# Tuning a minibinder against a putative lyase

The target is a putative lyase: MPNTNYEIFPTTGFTVTHFLVSADIKKSLDFYSQILGGIVVMDGENGTPCIVQLENTWVIINVGGGPTDDKPAVYLSAPKDGEAVSSFMNIRVANIAECYERWKGPGAKFLTEPKVHESETRCYMRDPDGHLIEVGEAKK

The starting minibinder: SLTREEVIKILEENAPEVKGKKILAVKPNKSIDGDDLYQVIFEDNNDIKSVVLRFRNGKLIAVTRYPPLSQLRRAFGRV

Predicted structure:
């Protein structure tokens, strides 16, 4: 299987990355790197973004902000308690029971244990800022 | 697990551009798939760079070079 590192600055094609707004950059960095095993590309010691490569995806973690001339009337903020979720990161794994136990131990906040459904077993967790994450294992 | 000296030796054999550079940190980690990772952070021409060595079953299976931190900061330091 090719071990492809997607280039963050591609010279051909494109790379998809994920941007997360965080109110606590250090705590978010620790979650994606130490709990989920992502590679810290930029640790934010100078206060601007943290960047974690989570296998085939780059996760950019930065503060929120208000509108700019290239995104008028747009605010970036972390999720608030009780608000409807309109998008989430979906992590597909080979062994959800193993991932659940591995991540729950250090403190990942799962909403439930893995639940069996017709086509998959899945569960959800919240990152430190409340971003929803689905973890799923396809039915064999 | 590998010592700092062992990691640096393997790194210099596989990424010779790191030879003679000031090593700032060697950070072990574990990937989602359970591979052993060693991230080496070093200075290069007044910038900070990193290279990650990935091991599976004791064998080096990947060497990943990351863009300089200054380039990443310029691209993503805005909101």
């Amino acid at each position: 299987m090719p071990n492809t590192n997607y280039e963050i600055f591609p010279t051909t094609g494109f790379t998809v990355t994920h941007f997360l707004v965080s109110a606590d950059i250090k705590k978010s960095l620790d979650f994606y790197s130490q709990i989920l095993g992502g590679i810290v590309v930029m640790d934010g010691e100078n206060g601007t973004p943290c960047i974690v490569q989570l296998e085939n995806t780059w996760v950019i973690i930065n503060v929120g902000g208000g509108p700019t001339d290239d995104k008028p009337a747009v605010y970036l903020s972390a999720p608030k308690d009780g608000e409807a979720v309109s998008s989430f990161m979906n992590i597909r794994v080979a062994n959800i029971a193993e991932c659940y136990e591995r991540w729950k131990g250090p403190g990942a906040k799962f909403l439930t244990e893995p639940k069996v459904h017709e086509s998959e077993t899945r569960c959800y967790m919240r990152d430190p800022d409340g971003h929803l994450i689905e973890v799923g294992e396809a039915k064999k | 697990s590998l010592t700092r000296e062992e990691v640096i030796k393997i790194l210099e054999e596989n990424a010779p551009e790191v030879k003679g550079k000031k090593i700032l940190a060697v950070k072990p980690n574990k990937s989602i798939d359970g591979d052993d990772l060693y991230q080496v952070i070093f200075e290069d021409n007044n910038d900070i760079k990193s290279v990650v060595l990935r091991f599976r079953n004791g064998k080096l299976i990947a060497v990943t070079r990351y863009p300089p931190l200054s380039q990443l900061r310029r691209a993503f330091g805005r909101v």

The structures and binding effects described here may be plausible, but all are computed rather than measured.

## The binder's strands

What does p.Ile61Met + p.Tyr66Leu do in the binder's fourth strand?

Prediction: The modelled interaction is about the same, so the starting sequence remains the parent, the design on which further replacements are made. Tyr66 lies against target Ile39, Val41, Gln53 and Trp58 and hydrogen-bonds to Gln53, whereas the smaller leucine keeps only Val41. Met61 grazes target Met1, where Ile61 has no steady partner. The contacts do not explain why losing the tyrosine costs so little.

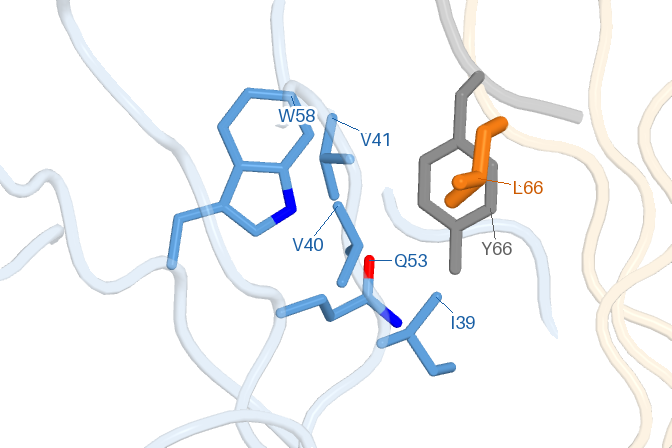
The p.Tyr66Leu replacement, old side chain gray and new one orange, with target Ile39, Val40, Val41, Gln53 and Trp58 in blue. These views use one predicted model apiece and draw its polar contacts as dashes; some don't hold up in repeat predictions, and the text doesn't count them.

How does p.Leu37Gln fare in the second strand?

Prediction: The calculation strongly favors it, and this design becomes the parent. Leucine rests on target Ile39, while glutamine hydrogen-bonds to the backbone of target Gly37. Nearby, binder Asn29 now packs against that glycine, and binder Gln39 against target Ile39. An exposed stretch of backbone is probably better served by a neutral amide than by a hydrocarbon.

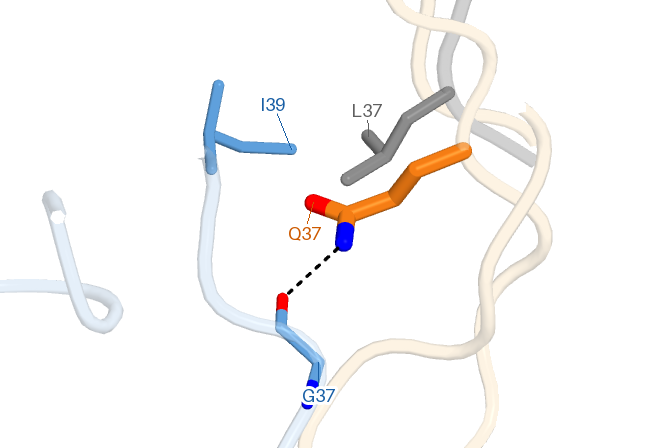
The p.Leu37Gln replacement beside target Gly37 and Ile39.

## The loop after the first strand and the C-terminal end

What happens with p.Ile32Met in the loop after the first strand?

Prediction: Little changes in the calculation, and the parent stays. Both residues nestle against target Leu54, Glu55 and Trp103, with a backbone hydrogen bond to Arg102. The longer methionine also reaches target Ile91, but the backbone bond to Glu55 disappears, so gains and losses may cancel.

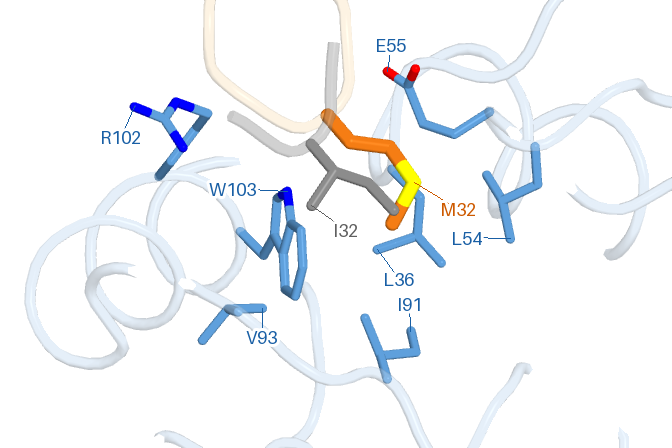
The p.Ile32Met replacement among target residues including Leu54, Glu55, Ile91, Arg102 and Trp103.

And p.Val79Gln, at the binder's C-terminus?

Prediction: The modelled interaction gets stronger, and Gln79 is carried forward. Valine touches target Phe19, whereas glutamine has no consistent partner. A polar residue may suit an exposed chain end, but the contacts do not account for the gain.

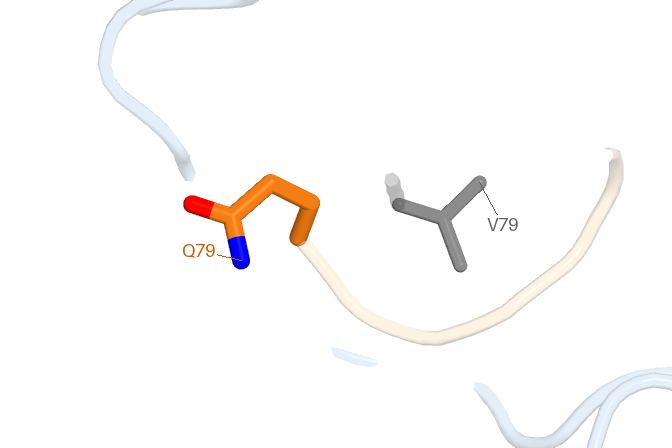
The p.Val79Gln replacement, with the old binder laid onto the new pose.

Does p.Ala75Gly matter in the second helix?

Prediction: The design comes out level with the parent, which is retained. Alanine's methyl group sits against target Phe9, and glycine only brushes that ring. Binder Phe76 meanwhile picks up target Ile60, perhaps offsetting the small loss.

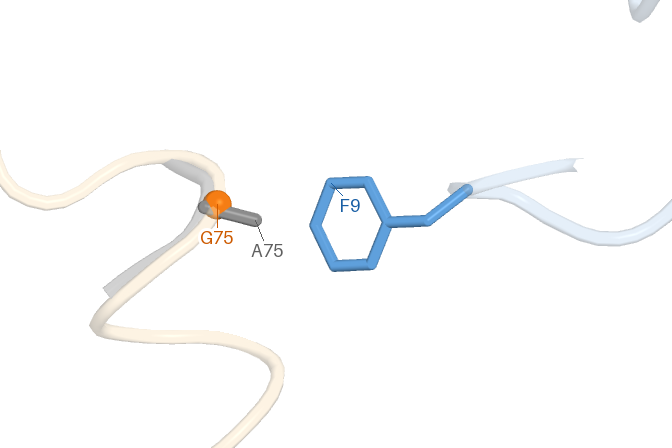
The p.Ala75Gly replacement next to target Phe9.

## The strands and the target's N-terminus

What comes of p.Leu60Met + p.Ile61Glu in the fourth strand?

Prediction: The pair is strongly disfavored by the calculation and is dropped. Leu60 leans on target Met1, a contact that methionine does not hold. Glu61 only skims target Met1 and Pro2, and binder Lys30 loses target Arg102. Either lost packing or a charge without a partner could be responsible, and this design cannot separate them.

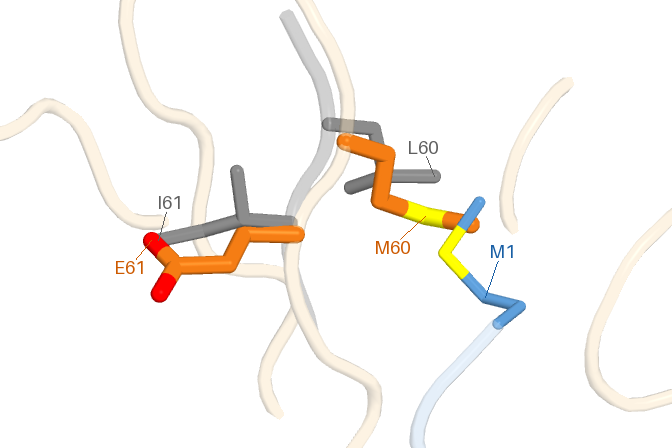
The p.Leu60Met + p.Ile61Glu replacements near target Met1.

How about p.Pro28Leu + p.Gln39Trp, in the first and second strands?

Prediction: The modelled interaction gets weaker, so the parent stands. Leu28 lacks proline's faint contact with target Gln34. Trp39 lies against target Ile39 and Val40 but gives up glutamine's hydrogen bond to the Val40 backbone. That bond is a plausible cause, although removing the rigid proline may also contribute.

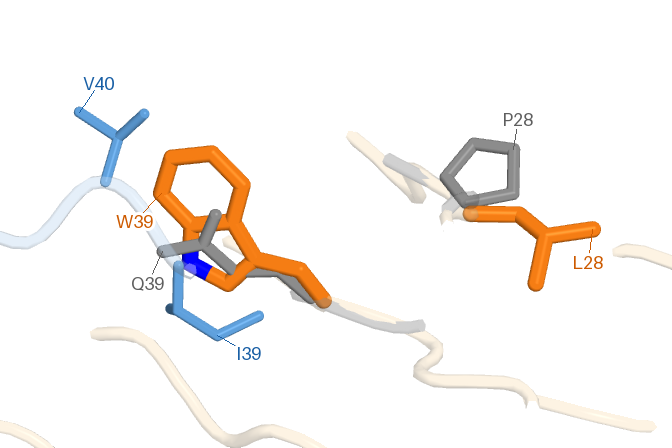
The p.Pro28Leu + p.Gln39Trp replacements with target Ile39 and Val40.

What does p.Leu60Trp do on its own?

Prediction: It makes the modelled interaction much weaker and is not kept. Leucine's packing against target Met1 gives way to glancing contacts with Met1 and Pro2. The broad, rigid indole apparently fits this fourth-strand site less well, so more hydrophobic surface need not mean more packing.

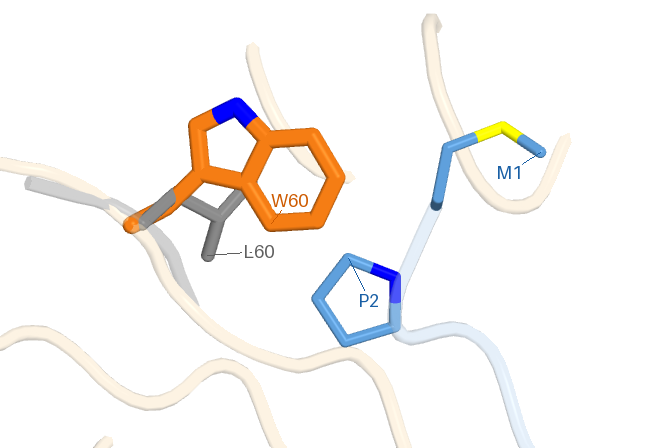
The p.Leu60Trp replacement beside target Met1 and Pro2.

## The second helix and the region around the first strand

How does the second helix respond to p.Ala75Ile?

Prediction: The calculation disfavors it heavily, and Ala75 stays. Isoleucine still meets target Phe9, and binder Pro67 and Leu72 gain contact with target Trp58. Across the interface, however, binder Gln37 loses its hydrogen bond to target Gly37. Since glycine is tolerated here, the likely problem is bulk that shifts how the binder sits.

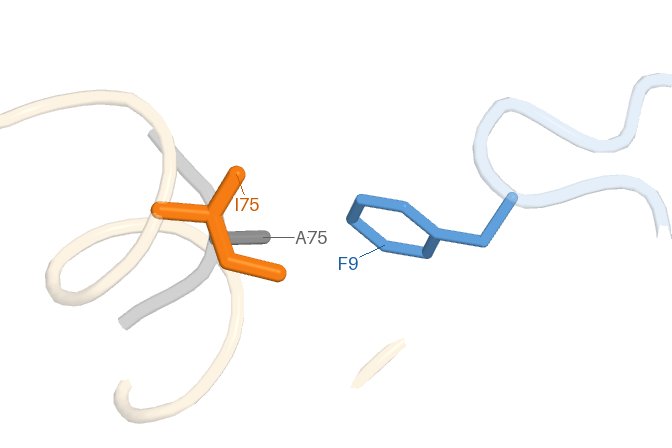
The p.Ala75Ile replacement next to target Phe9.

What follows from p.Asp33Gln in the loop after the first strand?

Prediction: The computed interaction is essentially unchanged, as is the parent. Aspartate lightly touches target Arg102, and glutamine grazes both Arg102 and Glu55. The negative charge seems dispensable at this peripheral position.

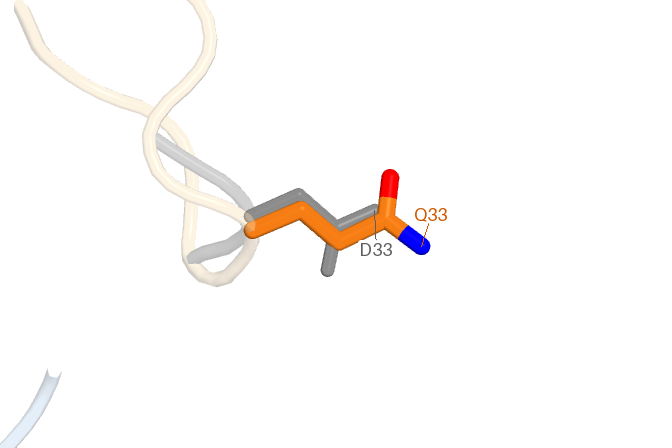
A close-up of the binder's p.Asp33Gln replacement.

What is the effect of p.Asn29Leu in the first strand?

Prediction: The modelled interaction gets far weaker, and the design is set aside. Asn29 hydrogen-bonds to the backbone of target Ser33 and Gly38 while resting against Gly37. Leucine is similar in size, but its side chain cannot form those bonds and makes only loose contacts there. New packing between the binder's second helix and target Met42 evidently does not compensate.

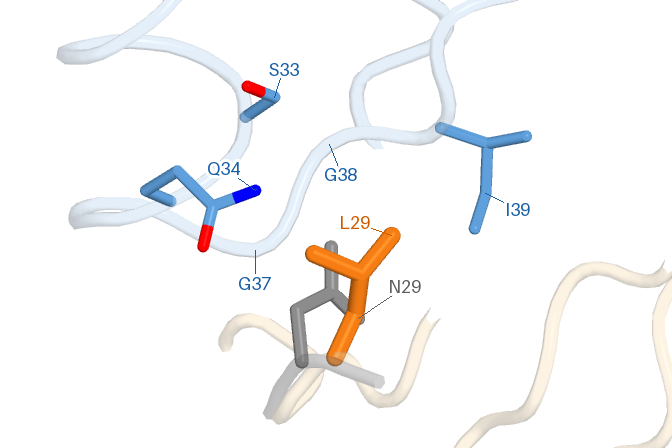
The p.Asn29Leu replacement with target Ser33, Gln34, Gly37, Gly38 and Ile39.

Where does p.Asp33Glu + p.Leu72Trp lead, changing the loop and the helix together?

Prediction: This design is favored by the calculation and becomes the parent. Glu33, like aspartate, hardly reaches target Arg102. Leu72 contacts target Phe9 and Val41, and tryptophan keeps both while spreading onto Ile8, Met42, Ile51 and Trp58. Binder Arg73 also gains a hydrogen bond to target Asn46. Fuller coverage of the hydrophobic patch is an appealing explanation, though neither replacement is tested alone.

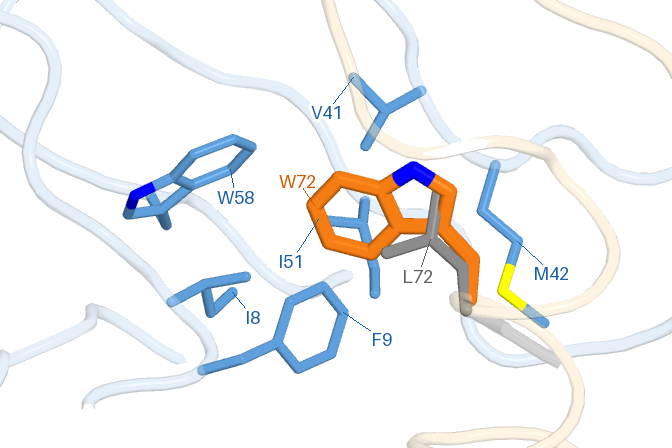
The p.Leu72Trp replacement among target Ile8, Phe9, Val41, Met42, Ile51 and Trp58.

## The target's exposed backbone and its surroundings

What does p.Gln37Lys bring to the second strand?

Prediction: The modelled interaction weakens, so Gln37 remains. Lysine preserves the hydrogen bond to target Gly37, adds packing against Ile39 and forms a salt bridge with Glu55. But binder Glu33 now sits close to that same target glutamate, and binder Arg73 loses its bond to target Asn46. Repulsion and the cost of stripping water from lysine may outweigh the new contacts.

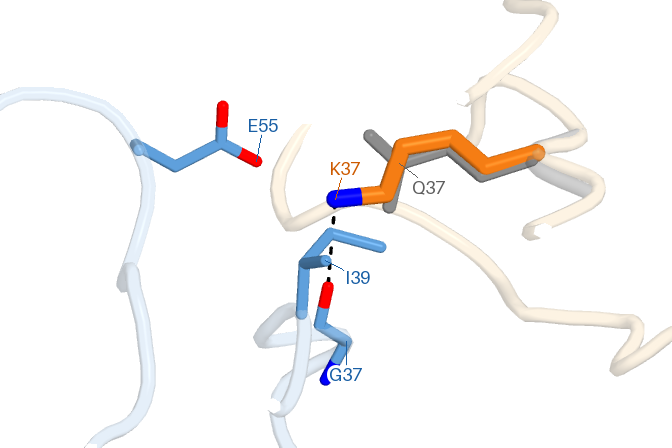
The p.Gln37Lys replacement with target Gly37, Ile39 and Glu55.

How does p.Asn29Leu behave in the current parent?

Prediction: The calculation disfavors it here too, and it is left behind. Leucine settles against target Gln34 but forfeits the backbone bonds to Ser33 and Gly38. The bond from binder Arg73 to target Asn46 also goes. Seeing a penalty in two backgrounds supports a role for asparagine's hydrogen bonds.

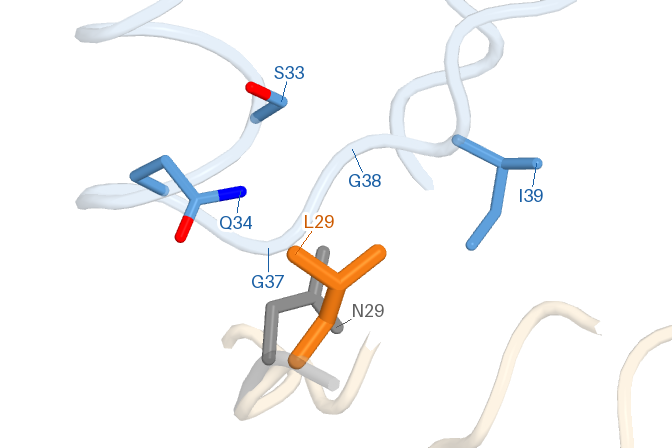
The p.Asn29Leu replacement alongside target Ser33, Gln34, Gly37, Gly38 and Ile39.

What about p.Glu33Leu in the neighboring loop?

Prediction: The result is a weaker modelled interaction, and the parent keeps Glu33. Either side chain merely brushes target Arg102, though binder Lys30 loses its packing against that arginine. Aspartate, glutamine and glutamate all appear acceptable, which suggests that polarity matters more here than charge.

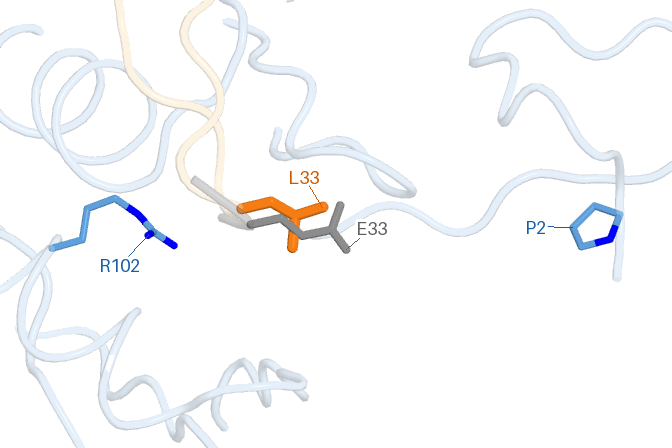
The p.Glu33Leu replacement with target Pro2 and Arg102.

What does p.Gln37Leu + p.Trp72Leu do across the strand and helix?

Prediction: Restoring these starting residues is strongly disfavored by the calculation, and neither is adopted. Leu37 trades the hydrogen bond to target Gly37 for contact with Ile39. Leu72 retains only target Val41 from tryptophan's broad footprint, and binder Arg73 lets go of target Asn46. Position 37 has a large effect by itself in the earlier design, so the share due to position 72 remains uncertain.

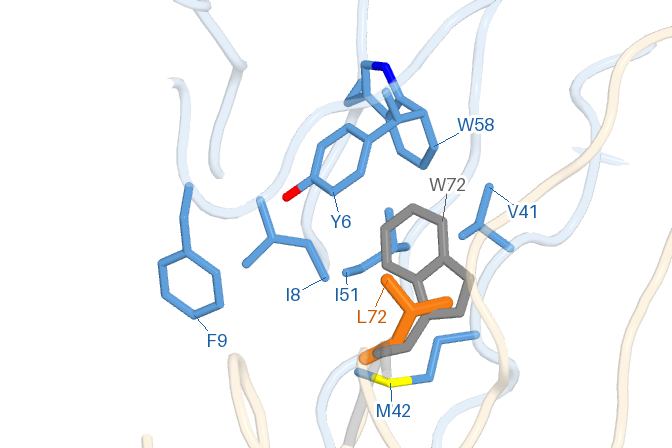
The p.Trp72Leu replacement among target residues including Ile8, Phe9, Val41, Met42, Ile51 and Trp58.

How does the first strand take p.Asn29Lys?

Prediction: The modelled interaction gets weaker, leaving the parent in place. Lysine maintains contact with target Gly37 and a bond to the Gly38 backbone, but misses Ser33. Binder Arg73 again loses its bond to target Asn46. The compact amide of asparagine seems better shaped to bridge both backbone sites.

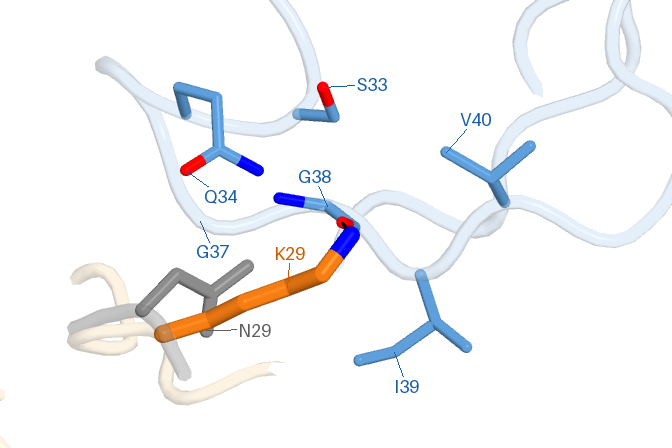
The p.Asn29Lys replacement near target residues including Ser33, Gly37 and Gly38.

## The whole interface

The best design carries p.Asp33Glu + p.Leu37Gln + p.Leu72Trp + p.Val79Gln. The calculation favors it over the start by a wide margin, and its interface is predicted with confidence.

Its sequence: SLTREEVIKILEENAPEVKGKKILAVKPNKSIEGDDQYQVIFEDNNDIKSVVLRFRNGKLIAVTRYPPLSQWRRAFGRQ

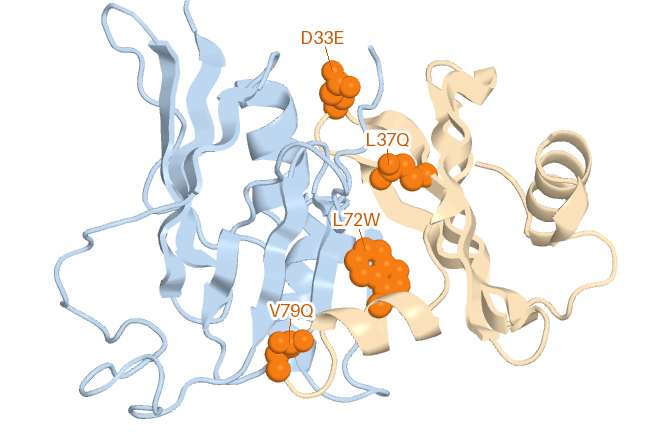
The final complex, with the target pale blue, the binder pale orange and side chains that differ from the start as orange spheres.

Along the target's exposed backbone, the predictions favor neutral amides. Binder Asn29 bonds to target Ser33 and Gly38, binder Gln37 to target Gly37, and binder Gln39 to target Val40. The evidence is clearest at positions 29 and 37, where both leucine and lysine do worse.

Over the hydrophobic patch around target Phe9, the favored design places aromatic Trp72 and Phe76 beside a small Ala75, although tryptophan's benefit is inferred from paired replacements. Binder Ile32 and Tyr66 add packing but show some tolerance for other hydrophobic residues, while binder Arg54 makes an untested salt bridge to target Glu55.

At the binder's edges, the predictions favor leucine at 60 and polar residues at 33 and 79. They argue against bulk at 75, tryptophan at 60, and trading hydrogen bonds to the target's backbone for extra hydrophobic contact.